# Designing a minibinder for ATP synthase subunit delta

The target is ATP synthase subunit delta from unclassified Elusimicrobiota.

Target sequence: MKRIAYAYAAALFSVAIEKKAQAATLEQLTAAASLMSAEKRLMVFFRNPSIPSKEKNALIERAFASMPLVKNFLLLAVRRKVVHLAGDIAAAYKVMLDQSLGQEPVTITSAVELSNDKRRQLAATLAKMLGAGVIPDFKVDPGIMAGIVIRYRDKIIDGSIKGQYEALKRSLVLI

Starting binder sequence: MSSSSERDERLYSYFRKVLKKAPDDDDDDIEKAFRLARKLVRLLELDPDSEEYEEILDDDDDDDD

Predicted starting complex, target first:
């Protein structure tokens, strides 16, 4: 992901916080990025240097009139010739939003489906150990030998062979 | 209410988190990204038809290569 995309995402996110529109802005930005990805003619239009800026701006103002912050962002992105990064910018923005909510995505893979009680217990334990909210994604993969595999950021705790609940607990406490 | 100092601290913290994983990244790269983001915040808050908008865009820094 380009460093420039992070700069645009951080700027947009900072303004959205002050307008109390962080989540709405992500939805609108994602929709705009998806539209540009789906309609290659739009990208050709915005990147064509023979088309006057006034015409590019008029299209954005009509299409995004109800979304003033995303409208201004797209006007800027066309002017700075970064409209092709809209998807990368939306992805970086989402990371910033998730971090601002104090929520950590965690993937939990098990050989067999965990009961609802065990899923709740594991999520609560992880939240306590991490000191933050947890967004658990429970997956079932019969191909692992046994136990549980937890992925958190760039750490992997593979309990499939030595998949002892206690080994997992010790590993998380040491973080 | 958020101050400009609090906004700057948030911006800088985002870049430090993102750039920490690259061992080659230095404070100069973080500083360039931070200056770009501050410029972009100003532009997002301004009327695109205003003179100040055009003055900020015409800054001699080449920051969007």
């Amino acid at each position: 992901m380009k460093r420039i995309a992070y700069a645009y995402a951080a700027a947009l996110f900072s303004v959205a916080i002050e307008k109390k529109a962080q989540a709405a802005t992500l939805e609108q930005l994602t929709a705009a990025a998806s539209l540009m990805s789906a309609e290659k003619r739009l990208m050709v239009f915005f990147r064509n240097p023979s088309i006057p800026s006034k015409e590019k701006n008029a299209l954005i103002e009509r299409a995004f009139a109800s979304m003033p912050l995303v409208k201004n962002f797209l006007l800027l992105a066309v002017r700075r010739k970064v409209v092709h990064l809209a998807g990368d910018i939306a992805a970086a923005y989402k990371v910033m939003l998730d971090q601002s909510l104090g929520q950590e995505p965690v993937t939990i893979t098990s050989a067999v489906e965990l009961s609802n009680d065990k899923r709740r217990q594991l999520a609560a334990t992880l939240a306590k150990m991490l000191g933050a909210g947890v967004i658990p994604d429970f997956k079932v993969d019969p191909g692992i030998m046994a136990g549980i595999v937890i992925r958190y950021r760039d750490k992997i705790i593979d309990g499939s062979i030595k998949g002892q609940y206690e080994a997992l607990k010790r590993s998380l406490v040491l973080i | 209410m958020s101050s400009s100092s609090e906004r700057d601290e948030r911006l800088y913290s985002y870049f430090r988190k993102v750039l920490k994983k690259a061992p080659d990244d230095d404070d100069d790269d973080i500083e360039k990204a931070f200056r770009l983001a501050r410029k972009l915040v100003r532009l997002l808050e301004l009327d695109p038809d205003s003179e100040e908008y055009e003055e900020i865009l015409d800054d001699d820094d080449d920051d969007d290569d």

All structures and outcomes here come from a structural model, so they are plausible predictions that no experiment has checked.

## 1. Tyr53Val

Can valine replace Tyr53, in binder helix 3, which only grazes target Leu76 and Arg79?

The variant is a far poorer predicted binder and is dropped. The model finds no reliable placement for it. Such light contacts do not explain this, though the ring may support the binder's own fold.

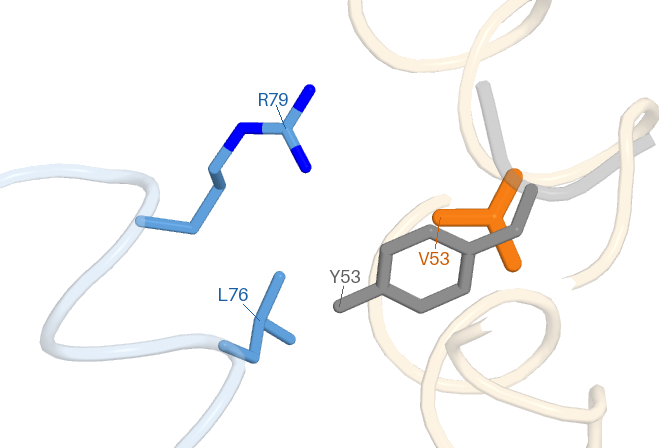
Tyr53Val, overlaid on the earlier pose near target Leu76 and Arg79, with the old side chain gray, the new one orange and target residues blue. Dashes in these pictures mark polar contacts in a single prediction; the description keeps to bonds found in a majority of the models.

## 2. Leu57Arg

What does arginine do in place of helix 3's Leu57, which rests against target Arg80?

It is expected to reduce affinity and is not kept. Arg57 lies against target Arg79, and binder Glu54 loses its salt bridge to that residue. Repulsion between positive charges is the likely cause.

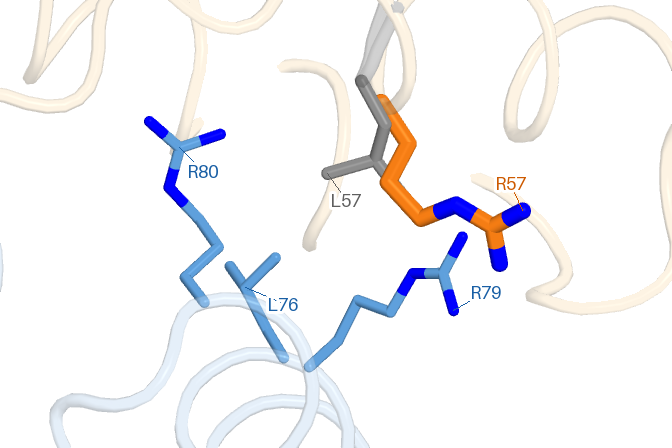
Leu57Arg with target Leu76, Arg79 and Arg80.

## 3. Glu54Asp

Binder Glu54 forms a salt bridge with target Arg79. How does a shorter acid fare?

The ranking is about the same, so Glu54 stays. Aspartate makes the same bridge, suggesting that either length can reach.

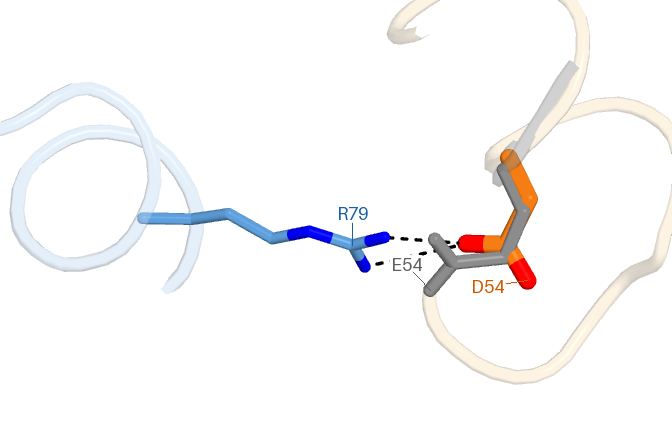
Glu54Asp with target Arg79.

## 4. Lys39Arg

Lys39, in binder helix 2, sits near the like-charged target Arg80. What happens with arginine there?

Predicted binding hardly changes, and lysine remains. Arg39 has no lasting contact with the target, so the original repulsion probably costs little.

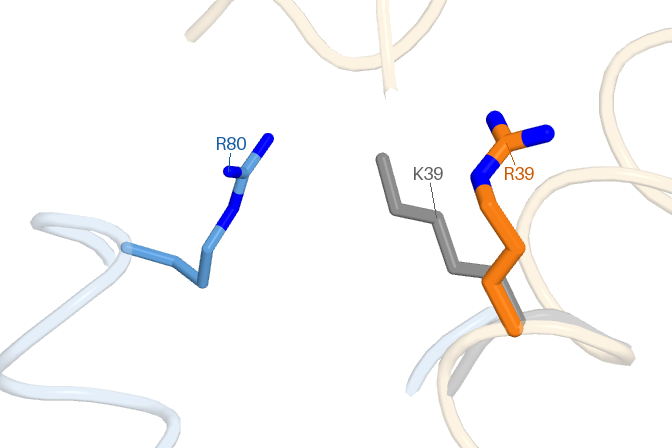
Lys39Arg with target Arg80.

## 5. Val41Ala

Helix 2's Val41 touches target Ala11 and Val15. What follows from trimming it to alanine?

The variant ranks level with the working design and is set aside. Ala41 retains only Ala11, while binder Arg10, Leu44 and Pro48 gain contacts that may offset the loss.

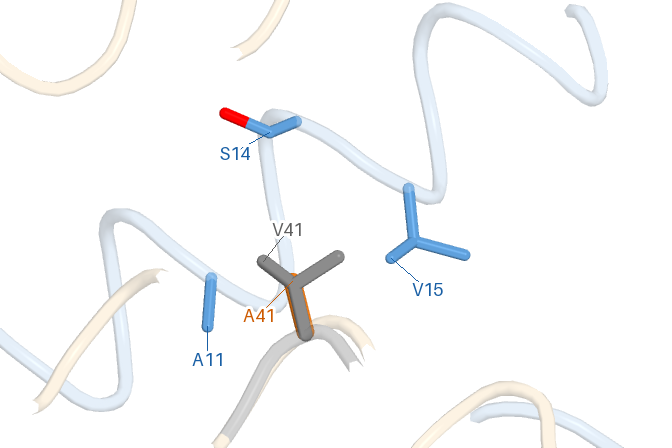
Val41Ala with target Ala11, Ser14 and Val15.

## 6. Arg7Glu/Leu11Gln/Leu19Val/Leu36Thr

In binder helix 1, Arg7 touches target Ser14 and pairs with Glu18, Leu11 meets Ala10, and Leu19 meets Arg3. Helix 2's Leu36 lies against target Ala7. What does replacing them together do?

Expected affinity is essentially unchanged, and none is adopted. Glu7 and Gln11 disengage, Val19 meets target Tyr6, and Thr36 touches Ile4 and Ala7. Binder Asp61 also gains a bridge to target Arg80, so gains and losses may cancel.

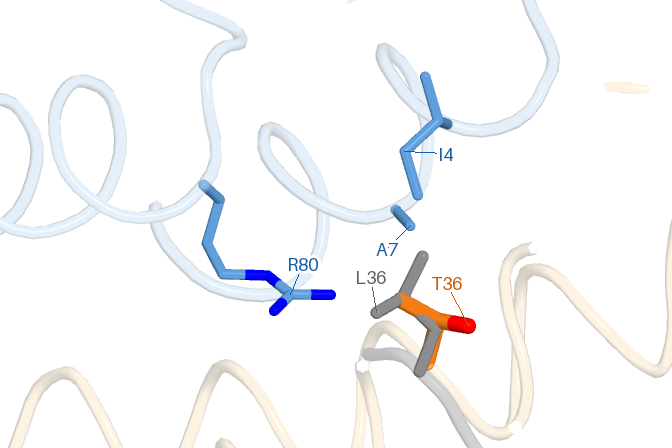
Leu36Thr with target Ile4, Ala7 and Arg80.

## 7. Leu44Gln/Glu54Leu/Leu57Met/Asp65Pro

Helix 2's Leu44 nestles among target Ala11, Leu12, Val15, Phe73 and Leu76. Binder Glu54 pairs with target Arg79, Leu57 touches Arg80, and the terminal Asp65 is free. How does this combination rank?

It ranks lower and is discarded. The binder shifts: Gln44 leaves the hydrophobic pocket for target Lys19 and Leu69, and hydrogen-bonds to Asn72. Met57 meets target Asn72, Leu75 and Leu76, with a backbone hydrogen bond to Arg79, while Leu54 and Pro65 make no stable contact. Losing the pocket and the salt bridge plausibly hurts, but no substitution is isolated.

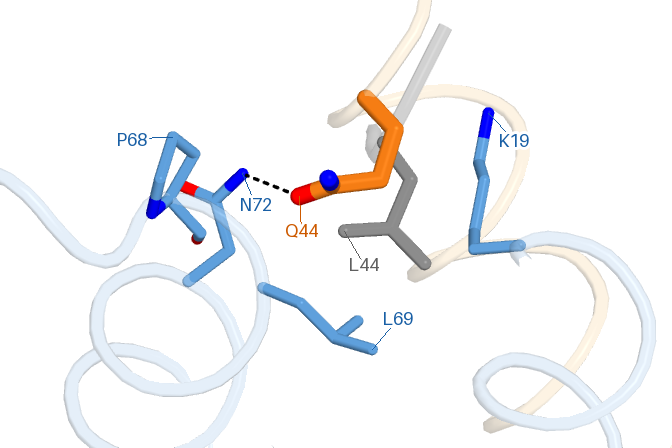
Leu44Gln, with the old binder overlaid on the new pose, beside target Lys19, Pro68, Leu69 and Asn72.

## 8. Tyr14Ile

Helix 1's Tyr14 leans on target Phe13 and Met96. How does isoleucine compare?

The substitution is predicted to improve binding and enters the working design. Ile14 keeps both partners and adds target Ala10 and Ser14, while binder Arg10 reaches target Ile17. A compact, branched side chain probably fits this largely nonpolar surface more closely.

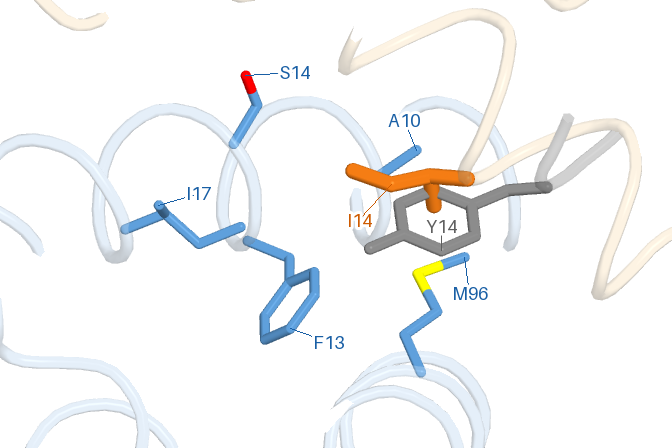
Tyr14Ile with target Ala10, Phe13, Ser14, Ile17 and Met96.

## 9. Phe15Leu

The neighboring binder residue, Phe15, covers target Tyr6, Ala7 and Ala10. What does leucine do here?

The variant is a better predicted binder and becomes the working design. Leu15 retains Tyr6 and Ala10, and binder Lys32 and Ala33 now touch target Arg3. Removing the ring may let helix 2 settle closer, despite bringing Lys32 near a like charge.

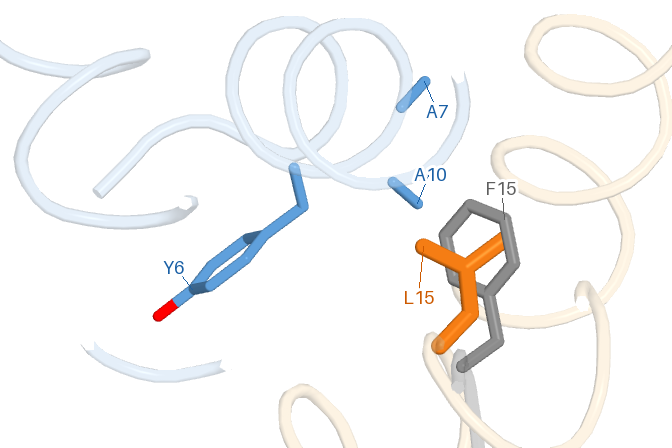
Phe15Leu with target Tyr6, Ala7 and Ala10.

## 10. Ile14Thr

Binder Ile14 now contacts target Ala10, Phe13 and Met96. What if it becomes threonine?

There is no clear change in rank, and isoleucine stays. Thr14 touches only Met96. Both residues branch at the beta carbon, so compact shape may matter more than the extent of contact.

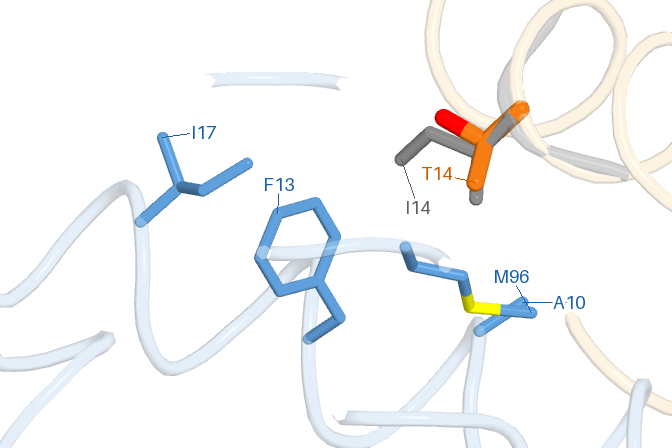
Ile14Thr with target Ala10, Phe13, Ile17 and Met96.

## 11. Leu40Ile

Helix 2's Leu40 sits among target Ala7, Tyr8, Ala11 and Leu76. Does the position of its branch matter?

Predicted affinity holds steady, so Leu40 remains. Ile40 loses Leu76 but keeps the other partners, and binder Leu44 trades target Val15 and Leu76 for Leu69. The site seems to accommodate either isomer.

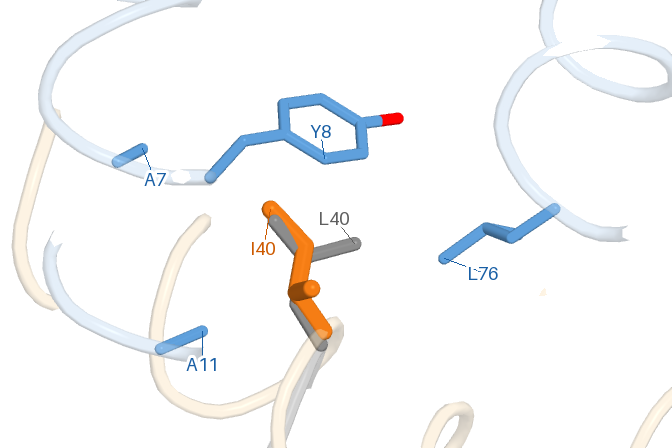
Leu40Ile with target Ala7, Tyr8, Ala11 and Leu76.

## 12. Arg7Lys/Ile14Tyr/Leu15Tyr/Val41Ile

Binder Arg7 pairs with target Glu18, Ile14 touches Ala10, Phe13 and Met96, Leu15 touches Tyr6 and Ala10, and Val41 touches Ala11 and Val15. What is their joint replacement expected to do?

It is predicted to impair binding severely and is rejected. Lys7 keeps the bridge and Ile41 adds target Ser14, but Tyr14 holds only Met96 and Tyr15 swaps Tyr6 for Ala7. Binder Asp29 also loses its bridge to target Arg3. The rings are likely suspects given variants 8 and 9, although their share cannot be separated.

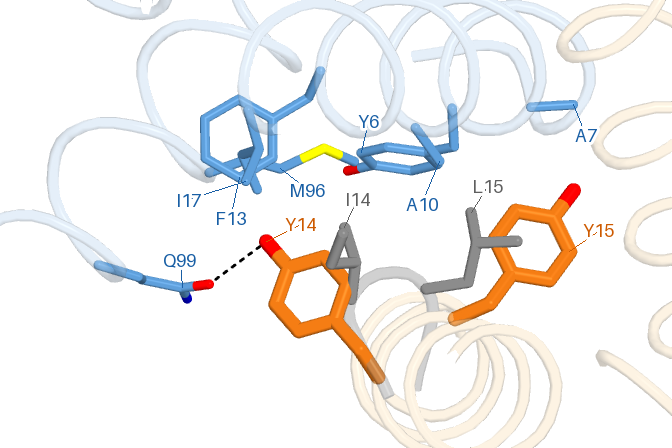
Ile14Tyr/Leu15Tyr with target Tyr6, Ala7, Ala10, Phe13, Ile17, Met96 and Gln99.

## 13. Asp62Asn

Asp62, in binder helix 3, has no regular partner on the target. Does its charge matter?

The variant ranks about equally and is not retained. Asn62 is also unengaged, which probably explains the indifference.

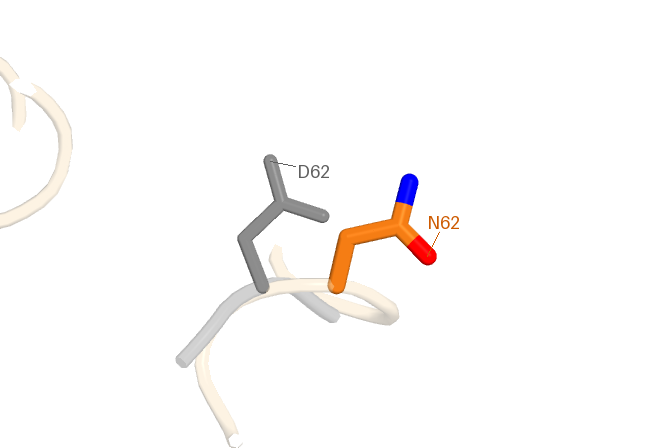
Asp62Asn, with no target residue near enough to draw.

## 14. Ile14His

How does histidine fare in place of binder Ile14, against target Ala10, Phe13 and Met96?

It makes a poorer predicted binder, so Ile14 stays. His14 touches Phe13 and hydrogen-bonds to target Ser14, but loses Ala10 and Met96. Since threonine is tolerated, polarity alone is an unlikely cause; as with tyrosine, a ring seems to fit less well.

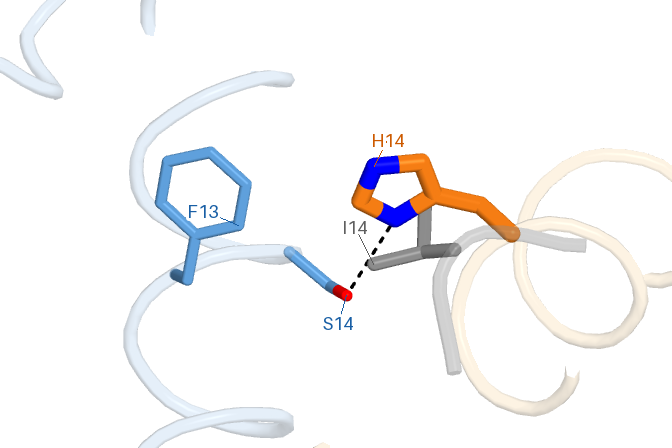
Ile14His, with the old binder overlaid on the new pose, beside target Phe13 and Ser14.

## 15. Lys17Asn

Helix 1's Lys17 just brushes target Gln99. What does asparagine change?

Expected affinity stays much the same, and lysine is kept. Asn17 is similarly peripheral. Binder Asp64 loses a bridge to target Arg80 at no evident cost.

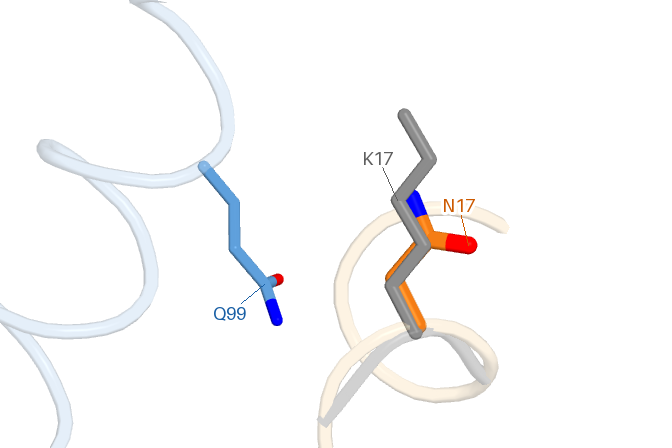
Lys17Asn with target Gln99.

## 16. Asp29Glu/Val41Ala/Leu57Met/Asp60Leu

In binder helix 2, Asp29 pairs with target Arg3, and Val41 touches Ala11 and Val15. In helix 3, Leu57 now rests on target Arg79 and Arg80, and Asp60 pairs with Arg80. What do these substitutions do together?

They are expected to enhance affinity, and all are carried forward. Glu29 keeps its bridge, Ala41 keeps Ala11, and Met57 keeps both arginines. Leu60 lies against Arg80 while binder Asp61 takes over the bridge, so that arginine may benefit from both nonpolar cover and a charge partner. No single substitution can be credited, and Val41Ala alone was neutral in an earlier background.

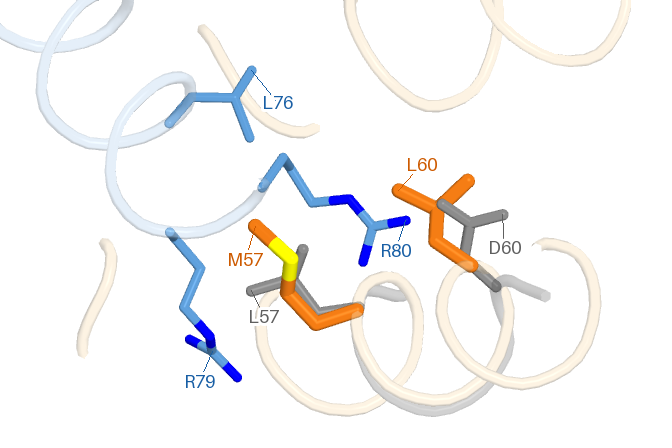
Leu57Met/Asp60Leu with target Leu76, Arg79 and Arg80.

## 17. Asp61Glu

Binder Asp61 pairs with target Arg80. How does a longer acid compare?

The ranking barely moves, and Asp61 stays. Glu61 only skims target Arg79 and Arg80, so this particular bridge appears dispensable.

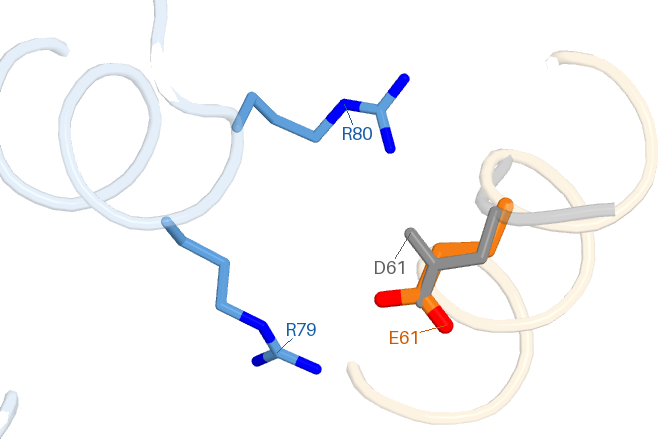
Asp61Glu with target Arg79 and Arg80.

## The resulting design

The best design is variant 16, which differs from the start by Tyr14Ile/Phe15Leu/Asp29Glu/Val41Ala/Leu57Met/Asp60Leu. It is a far better predicted binder, and its interface is modelled with confidence.

Final sequence: MSSSSERDERLYSILRKVLKKAPDDDDDEIEKAFRLARKLARLLELDPDSEEYEEIMDDLDDDDD

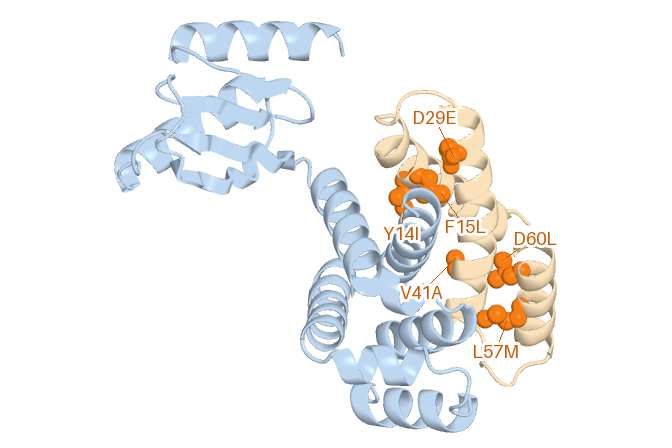
The whole final complex, with the target pale blue, the binder pale orange and side chains that differ from the start as orange spheres.

## What this target wants from a binder

The predictions favor compact aliphatic side chains on binder helix 1: isoleucine at 14 against target Ala10, Phe13 and Met96, and leucine at 15 against Tyr6 and Ala10. Threonine is tolerated at 14, but rings rank lower at both positions.

On helix 2, they favor leucine or isoleucine at 40 and valine or alanine at 41, beside target Ala11. Leu44 fills the pocket around target Leu12, Val15, Phe73 and Leu76 and seems worth keeping nonpolar, though it was changed only in combination.

Around this core, the best design pairs binder Arg7 and Arg10 with target Glu18, and Glu29 with target Arg3. Target Arg79 and Arg80 meet nonpolar Met57 and Leu60 along with acids at 54, 61 and 64, although some individual bridges appear expendable. The predictions argue against arginine at 57 and against shrinking Tyr53 to valine, however little that tyrosine touches the target.